# Mutating a helical minibinder against a Spirochaetota acylphosphatase

The starting design is a 68-residue minibinder that lays two helices across an acylphosphatase from Spirochaetota. All structures and binding outcomes here come from computation, not from measurement.

Target sequence: MKAFHALIKGEVQGVGFRMSAVIRAERLGLKGWVRNTEDGDVEVWAEGDPQALEQFYSWLQVGPAAARVDRVLKTDEIPKGNYIRFSVSF

Starting binder: EREREREREREREERKEELAEELFEKMLKIGDKIYEKYGKHMSEGEIEKLFAKHAVKFDRMLDRIDKL

The two are predicted to dock like this:
């Protein structure tokens, strides 16, 4: 099990990013959370199977159709292991 | 007086979490239904367009919940 933290920059709020991320992560079997930041970014914590994390990271660089993703700042992390699902955080 | 205000704030936060969980469950069920019904008959791009429309609606509802 691996984890990463990501900060997604661009036109990424108000475009369905959080809910699309939840659907994608749940189908990949990942745990964690996604939220909107006050700076206009989307922030993600994801943990699970390394192959699923790579697929999720690849999707984050594109996002849903309405999004314009300029950059994804990913940092590898140690899994916390206490998430039971992937959800939106406030 | 202060106890009353802290209690109201706690109730408001619990309601936000409850509403967000309801939206997550609805969106997950919509996703499952779309893949179950159309996954063999539609392209990935067509399926994503269906998800994207619902996802934007629910994402805007999350913003409204956050402002409660």
């Amino acid at each position: 099990m691996k984890a990463f933290h990501a900060l997604i920059k661009g036109e990424v709020q108000g475009v369905g990013f959080r809910m699309s991320a939840v659907i994608r992560a749940e189908r990949l079997g990942l745990k964690g959370w996604v939220r909107n930041t006050e700076d206009g970014d989307v922030e993600v914590w994801a943990e699970g199977d390394p192959q699923a994390l790579e697929q999720f990271y690849s999707w984050l660089q594109v996002g849903p159709a309405a999004a314009r993703v300029d950059r994804v700042l990913k940092t590898d992390e140690i899994p916390k292991g206490n998430y039971i699902r992937f959800s939106v955080s406030f | 007086e202060r106890e009353r205000e802290r209690e109201r704030e706690r109730e408001r936060e619990e309601r936000k979490e409850e509403l967000a969980e309801e939206l997550f469950e609805k969106m997950l069920k919509i996703g499952d239904k779309i893949y179950e019904k159309y996954g063999k008959h539609m392209s990935e791009g067509e399926i994503e367009k269906l998800f994207a429309k619902h996802a934007v609606k629910f994402d805007r509802m999350l913003d409204r919940i956050d402002k409660l």

Binder helix 1 runs along a target helix, touching its Met19, Ile23, Glu26 and Arg27, and reaches Arg85 and Phe90 near the target's C-terminus. Helix 2 stretches from target Arg24 to the target's Val15–Gly16 loop, Arg18, Val88 and Phe90. Each candidate is made from, and compared with, the best design so far, called the reference.

## 1. Glu48 to Asp

Glu48, on binder helix 2, forms a salt bridge with target Arg24. Shortening it to Asp is predicted to be harmless but no improvement, so the reference stays. Asp48 keeps the bridge and hydrogen-bonds to target Trp59, which suggests that either acid can reach this patch.

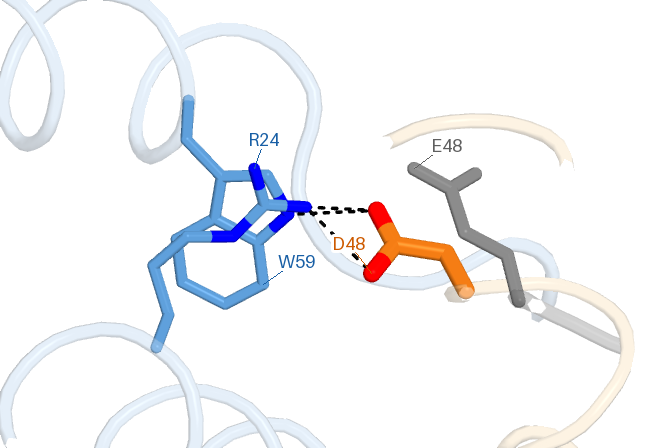
Glu48 to Asp beside target Arg24 and Trp59, with the old side chain gray, the new one orange and target residues blue. Each close-up shows one of several predicted models, with close polar atoms joined by dashes; some don't hold up in repeat predictions, and the text doesn't count them.

## 2. Met27 to Asn, Val56 to Thr, Asp59 to Glu

Binder Met27 rests on target Met19 and Ile23, and Val56 on target Val15. Asp59 pairs with target Arg18 and hydrogen-bonds to the backbone of target Gly16.

The result is a large predicted loss, and the model cannot place the binder reliably, leaving no new contacts to read. Making hydrophobic contacts polar could be responsible, as could lengthening a closely fitted acid.

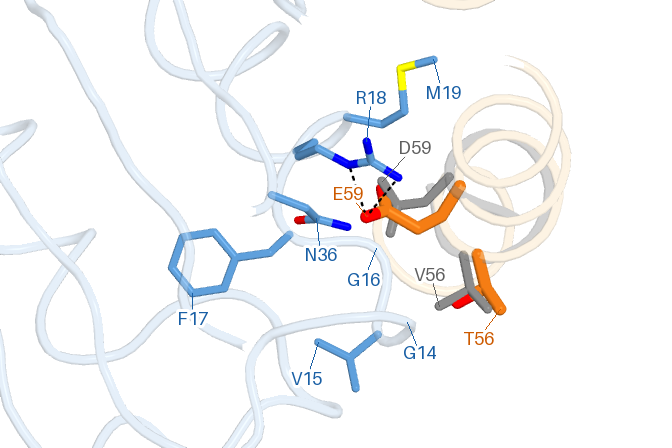
Asp59 to Glu and Val56 to Thr, with target Gly14 through Met19 and Asn36.

## 3. Leu62 to Ile

On helix 2, Leu62 nestles among target Arg18, Met19, Val88 and Phe90. With Ile, the design is about as likely to bind, by the model, and the mutation is not kept. Ile62 loses target Met19 but holds the rest, apparently enough for a similarly sized hydrophobic residue to serve.

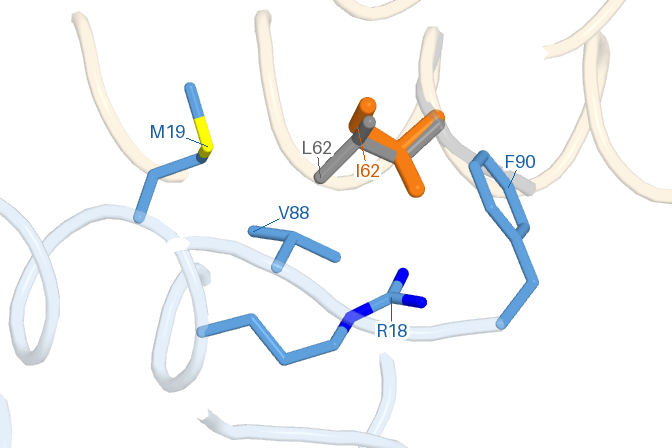
Leu62 to Ile among target Arg18, Met19, Val88 and Phe90.

## 4. Phe24 to Gln

Phe24, on binder helix 1, only grazes target Met19, Arg85 and Ser87. Gln brings a large predicted gain, and this candidate becomes the reference.

Gln24 lies against target Val22 and Ser87 and hydrogen-bonds to the backbone of target Phe86 and Val88. An amide can both donate and accept hydrogen bonds, so it probably satisfies exposed strand backbone that a phenyl ring cannot. Elsewhere, binder Leu23 now meets target Met19, Leu28 reaches target Val22, and Asp59 bonds to the backbone of target Gly14.

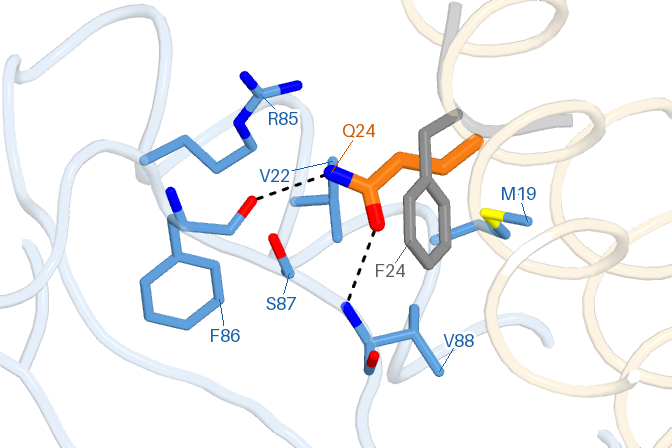
Phe24 to Gln, with target Met19, Val22 and Arg85 through Val88.

## 5. Phe58 to Leu

Binder Phe58 leans on target Met19 from helix 2. Leu leaves the prediction essentially unchanged, and the reference stands. The smaller side chain still reaches that methionine, although binder Leu23 no longer does, so the ring seems dispensable.

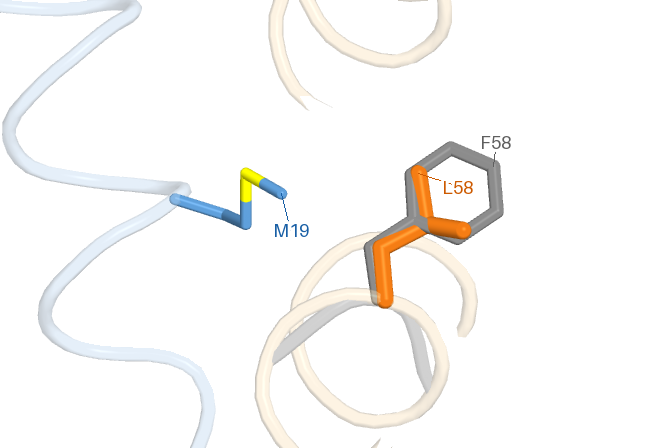
Phe58 to Leu next to target Met19.

## 6. Leu28 to Ile, Phe51 to Tyr, Asp63 to Val

Binder Leu28 touches target Val22, Ile23 and Glu26, and Phe51 also touches that isoleucine. Asp63 makes a salt bridge to target Arg18 and a hydrogen bond to target Asn36.

Together the mutations are predicted to be neutral, and they are not adopted. Ile28 loses target Ile23, Tyr51 adds target Ser20, and Val63 gives up the polar links. Binder Asp66 now pairs with target Arg18, which may compensate.

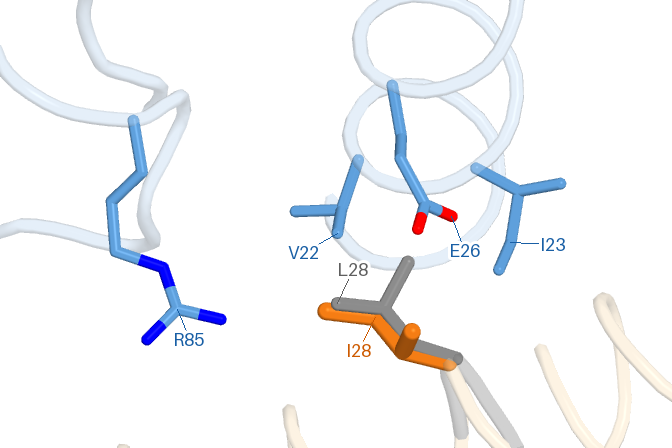
Leu28 to Ile, with target Val22, Ile23, Glu26 and Arg85.

## 7. Glu21 to Gln, Tyr35 to Gln, Glu48 to Asn

Each of these binder residues meets an arginine. Glu21 pairs with target Arg85, Tyr35 lies against target Arg27, and Glu48 pairs with target Arg24 while bonding to target Trp59.

By the model, this candidate is much less likely to bind. Gln21 only brushes the target, and Gln35 and Asn48 make no lasting contact. Removing acids that face a basic surface is a plausible cause, but the lost tyrosine contact may matter too.

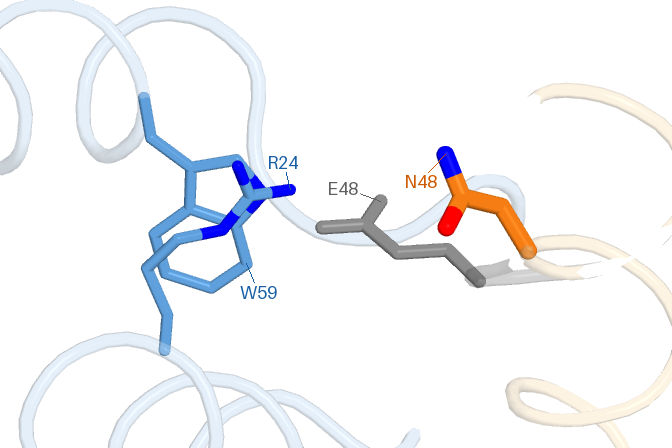
Glu48 to Asn near target Arg24 and Trp59.

## 8. Leu62 to Gln

Binder Leu62 occupies the patch formed by target Arg18, Met19, Val88 and Phe90. Gln here is predicted to be harmful. It keeps the other neighbors but loses target Phe90, as does binder Ala20. A polar amide is probably a poor match for this largely hydrophobic spot, where Ile is tolerated.

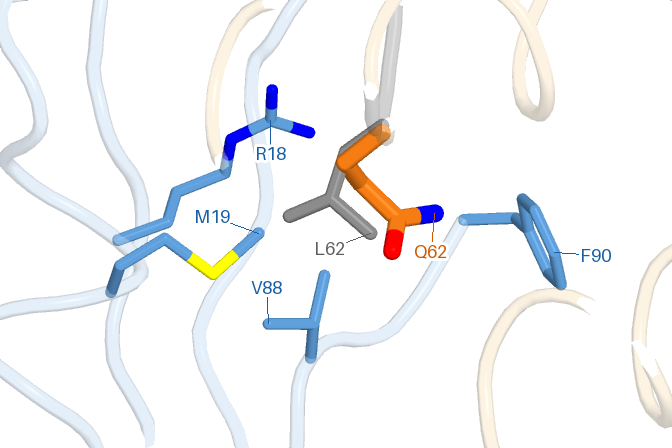
Leu62 to Gln among target Arg18, Met19, Val88 and Phe90.

## 9. Ala20 to Thr, Leu28 to Ser, Phe58 to Asp

In the reference, binder Ala20 touches target Phe90, Leu28 covers target Val22, Ile23 and Glu26, and Phe58 meets target Met19. A large predicted loss follows.

Thr20 makes only glancing contact, Ser28 trades its packing for a hydrogen bond to target Glu26, and Asp58 puts a charge against target Met19. Stripping nonpolar cover from the target helix is the likely problem, though no single mutation can be blamed.

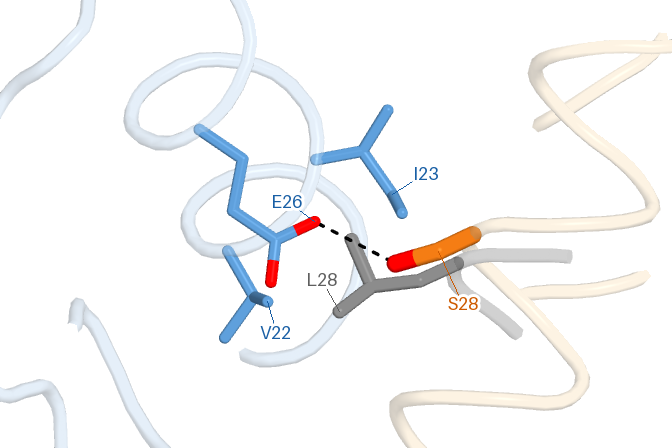
Leu28 to Ser, with target Val22, Ile23 and Glu26.

## 10. Leu28 to Lys, Phe58 to Trp, Asp59 to Glu

Binder Leu28 sits on target Val22, Ile23 and Glu26, and Phe58 on target Met19. Asp59 bonds to the target backbone from Gly14 to Gly16 and pairs with target Arg18.

The combination is predicted to be very harmful. Lys28 finds no stable partner, while Trp58 still touches target Met19. Glu59 keeps the salt bridge but bonds to the backbone of target Arg18 instead of the loop. Both candidates carrying Glu59 fare badly, hinting that length matters here, but neither isolates it.

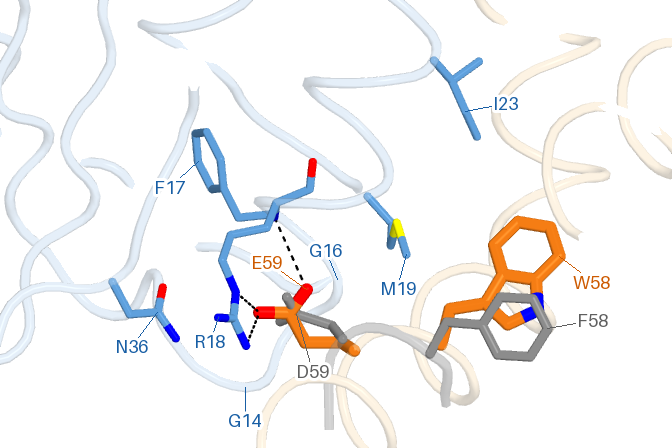
Asp59 to Glu and Phe58 to Trp, with target residues including Gly14, Gly16, Arg18 and Met19.

## 11. Glu22 to Arg, Phe51 to Tyr, Phe58 to Leu

Binder Glu22, on helix 1, has no persistent contact with the target. Phe51 rests on target Ile23 and Phe58 on target Met19. The model rates this candidate more likely to bind, and all three mutations enter the reference.

Tyr51 adds target Ser20, Leu58 keeps target Met19, and Arg22 stays unengaged. Binder Glu44 also settles against target Arg24, and Asp59 gains a bond to the backbone of target Arg18. Leu58 is neutral alone and Tyr51 appears in a neutral set, so the benefit may depend on the combination. The contacts do not single out a cause.

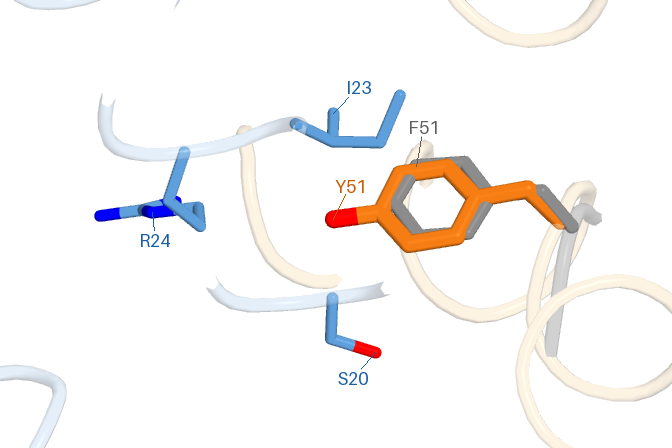
Phe51 to Tyr beside target Ser20, Ile23 and Arg24.

## 12. Gln24 to Phe, Leu58 to Arg, Leu62 to Met

Binder Gln24 bonds to the backbone of target Phe86 and Val88. Leu58 touches target Met19, and Leu62 fills the patch beside target Val88 and Phe90.

Here the predicted loss is large. Phe24 lies along the target strand but cannot supply those hydrogen bonds, Arg58 brings a charge to target Met19, and Met62 keeps leucine's partners. Candidate 4 makes the reversal at position 24 a strong suspect, though the others may contribute.

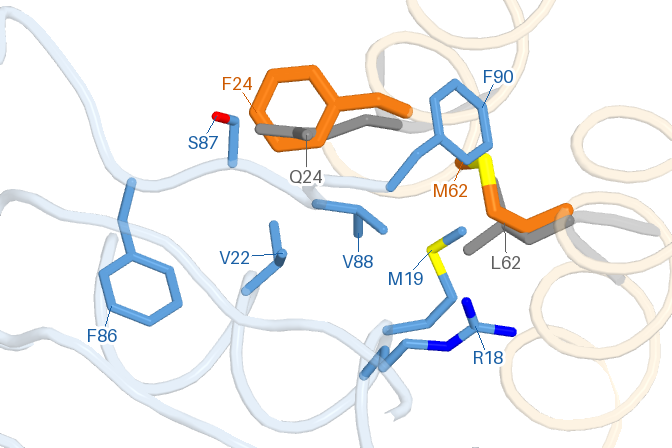
Gln24 to Phe and Leu62 to Met, with target Arg18, Met19, Val22, Phe86 through Val88 and Phe90.

## 13. Gly31 to Ala

Gly31, on binder helix 1, is just within reach of target Ile23. Adding a methyl group gives neither a predicted gain nor a loss, so Gly stays. Ala31 and binder Leu28 both now contact that isoleucine, while Tyr51 loses target Ser20. There seems to be room for a methyl, but little reward.

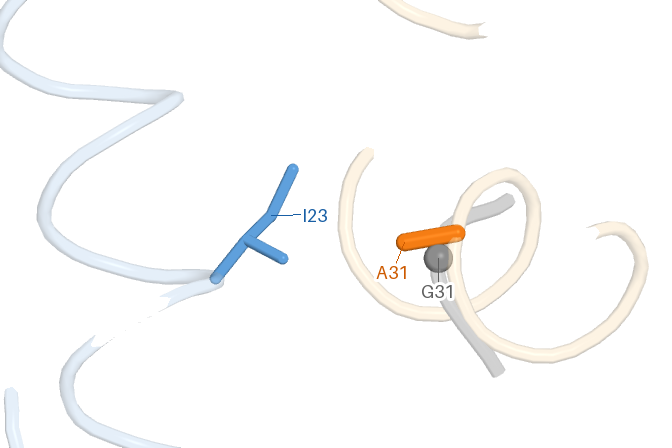
Gly31 to Ala next to target Ile23.

## 14. Glu44 to Asp

On helix 2, Glu44 lies against target Arg24 and forms a salt bridge with it. Asp is predicted to be harmless, without displacing the reference. It loses the packing but keeps the bridge, and binder Glu48 pairs with the same arginine. Charge probably matters more than length here.

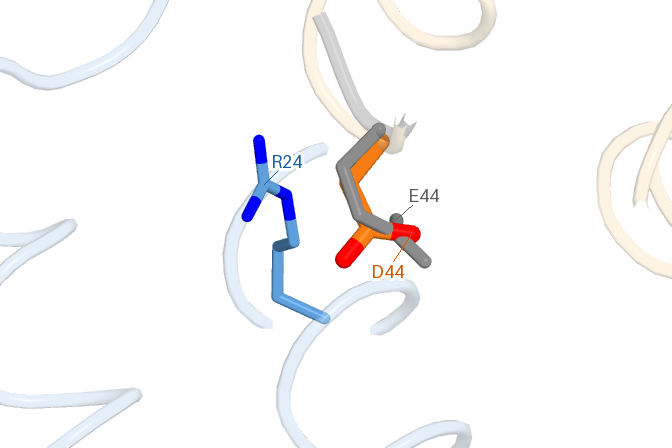
Glu44 to Asp beside target Arg24.

## 15. Ala55 to Glu

Binder Ala55, on helix 2, makes only faint contact with target Gly16, Met19 and Ser20. With Glu, the design is far less likely to bind, by the model.

Glu55 presses on target Met19 and Ser20 and hydrogen-bonds to the serine. Meanwhile, binder Tyr51 loses that serine and Asp63 loses its bond to target Asn36. Fitting a larger, charged group into a tight space probably costs more than the new contacts repay.

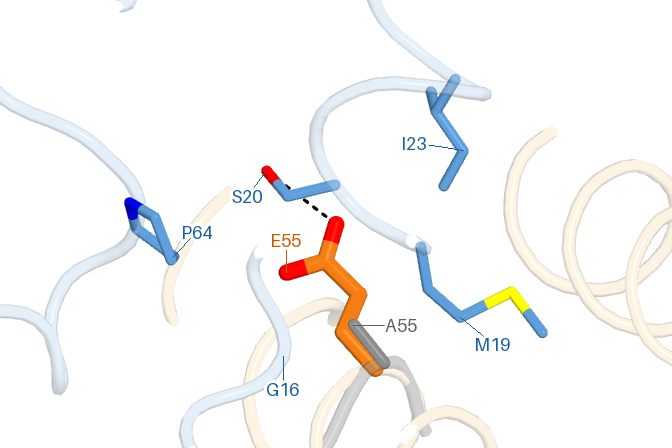
Ala55 to Glu, with target Gly16, Met19, Ser20, Ile23 and Pro64.

## 16. Lys16 to Met, Asp59 to Lys, Leu62 to Ser

Binder Lys16 touches target Phe90, Asp59 holds target Gly14, Gly16 and Arg18, and Leu62 contacts target Arg18, Met19, Val88 and Phe90.

These mutations are predicted to be severely harmful, and no trustworthy bound arrangement emerges. Lys59 would put a positive charge beside target Arg18, and Ser62 would leave the hydrophobic patch underfilled. Either could explain the result, and the role of Met16 is unknown.

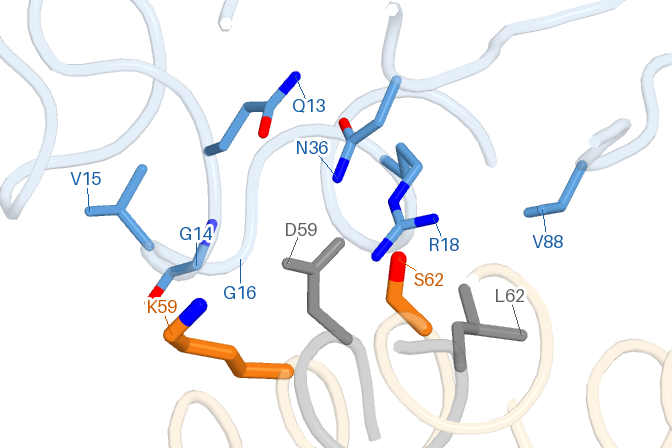
Asp59 to Lys and Leu62 to Ser laid onto the reference pose, with target Gln13 through Gly16, Arg18, Asn36 and Val88.

## 17. Glu13 to Gln

Glu13, on binder helix 1, makes no sustained contact with the target. Predicted binding hardly changes with Gln, and the reference is retained. Gln13 is equally unengaged, presumably too distant for the charge to matter much.

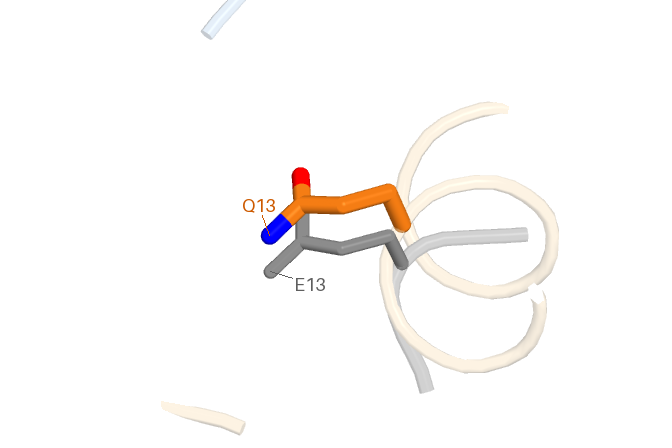
Glu13 to Gln, with no target residue near enough to draw.

## 18. Gly45 to Asp, His54 to Lys, Val56 to Ile

Of these helix 2 residues, only Val56 has a steady partner, target Val15. The set is predicted to be neutral and is not carried forward.

Ile56 keeps that contact, and Lys54 remains free. Asp45 and binder Glu48 pair with target Arg24 as Glu44 loses its bridge, which looks like an exchange of equivalent partners.

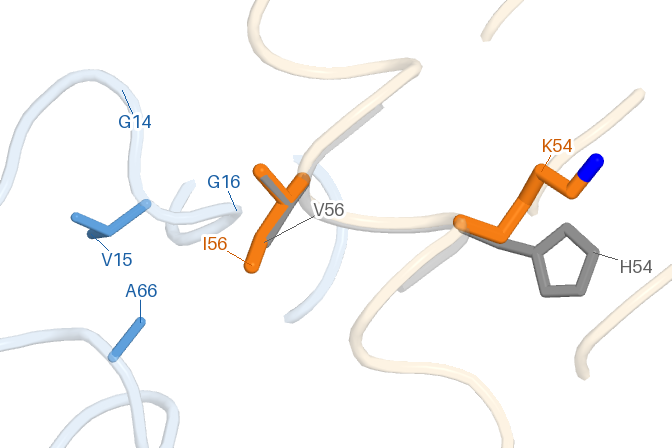
Val56 to Ile and His54 to Lys, with target Gly14, Val15, Gly16 and Ala66.

## 19. Gly45 to Asp

Binder Gly45, which has no regular target contact, now changes alone. By the model, the candidate is no more or less likely to bind, so the reference holds. Asp45 and binder Glu48 again bridge to target Arg24, and Glu21 pairs with target Arg85. With binder Glu44 already serving target Arg24, another acid may be redundant.

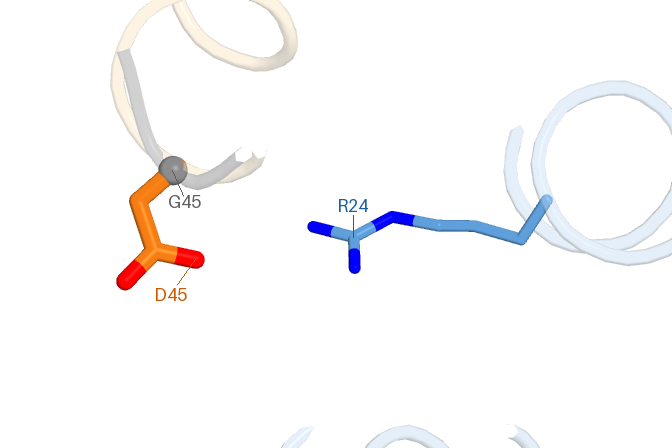
Gly45 to Asp beside target Arg24.

## The resulting design and what the target wants

The best design is candidate 11, which carries Glu22 to Arg, Phe24 to Gln, Phe51 to Tyr and Phe58 to Leu. By the model, it is far more likely to bind than the start, and its interface is predicted with confidence.

Final binder: EREREREREREREERKEELAERLQEKMLKIGDKIYEKYGKHMSEGEIEKLYAKHAVKLDRMLDRIDKL

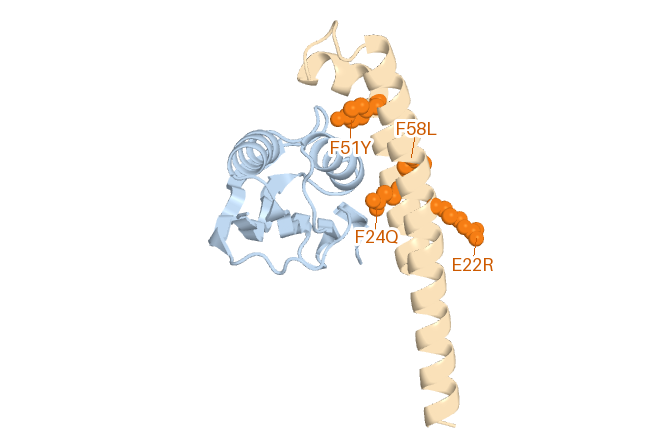
The whole final complex, with the target pale blue, the binder pale orange and side chains that differ from the start as orange spheres.

The predictions most clearly favor Gln over Phe at binder position 24, where an amide can bond to the backbone of target Phe86 and Val88. They also favor keeping binder Asp59 against the target's Gly14–Gly16 loop and Arg18, although its replacements all come with other mutations.

Around these polar anchors, the favored surface is mostly hydrophobic: binder Met27, Leu28, Tyr51 and Leu58 over target Met19, Val22 and Ile23, Val or Ile at 56 against target Val15, and Leu or Ile at 62 beside target Val88 and Phe90. Ala is strongly preferred to Glu at binder position 55. At the rim, the predictions support acids near target Arg24, with Asp or Glu tolerated at binder positions 44 and 48 and no benefit from adding another.

The changes to avoid, by the model, are polar residues at binder position 62 and a bulky charged one at 55. Combined mutations also argue against charges at 58, polar residues at 27 and 28, lengthening or reversing the charge of Asp59, and removing the partners of the target's rim arginines all at once.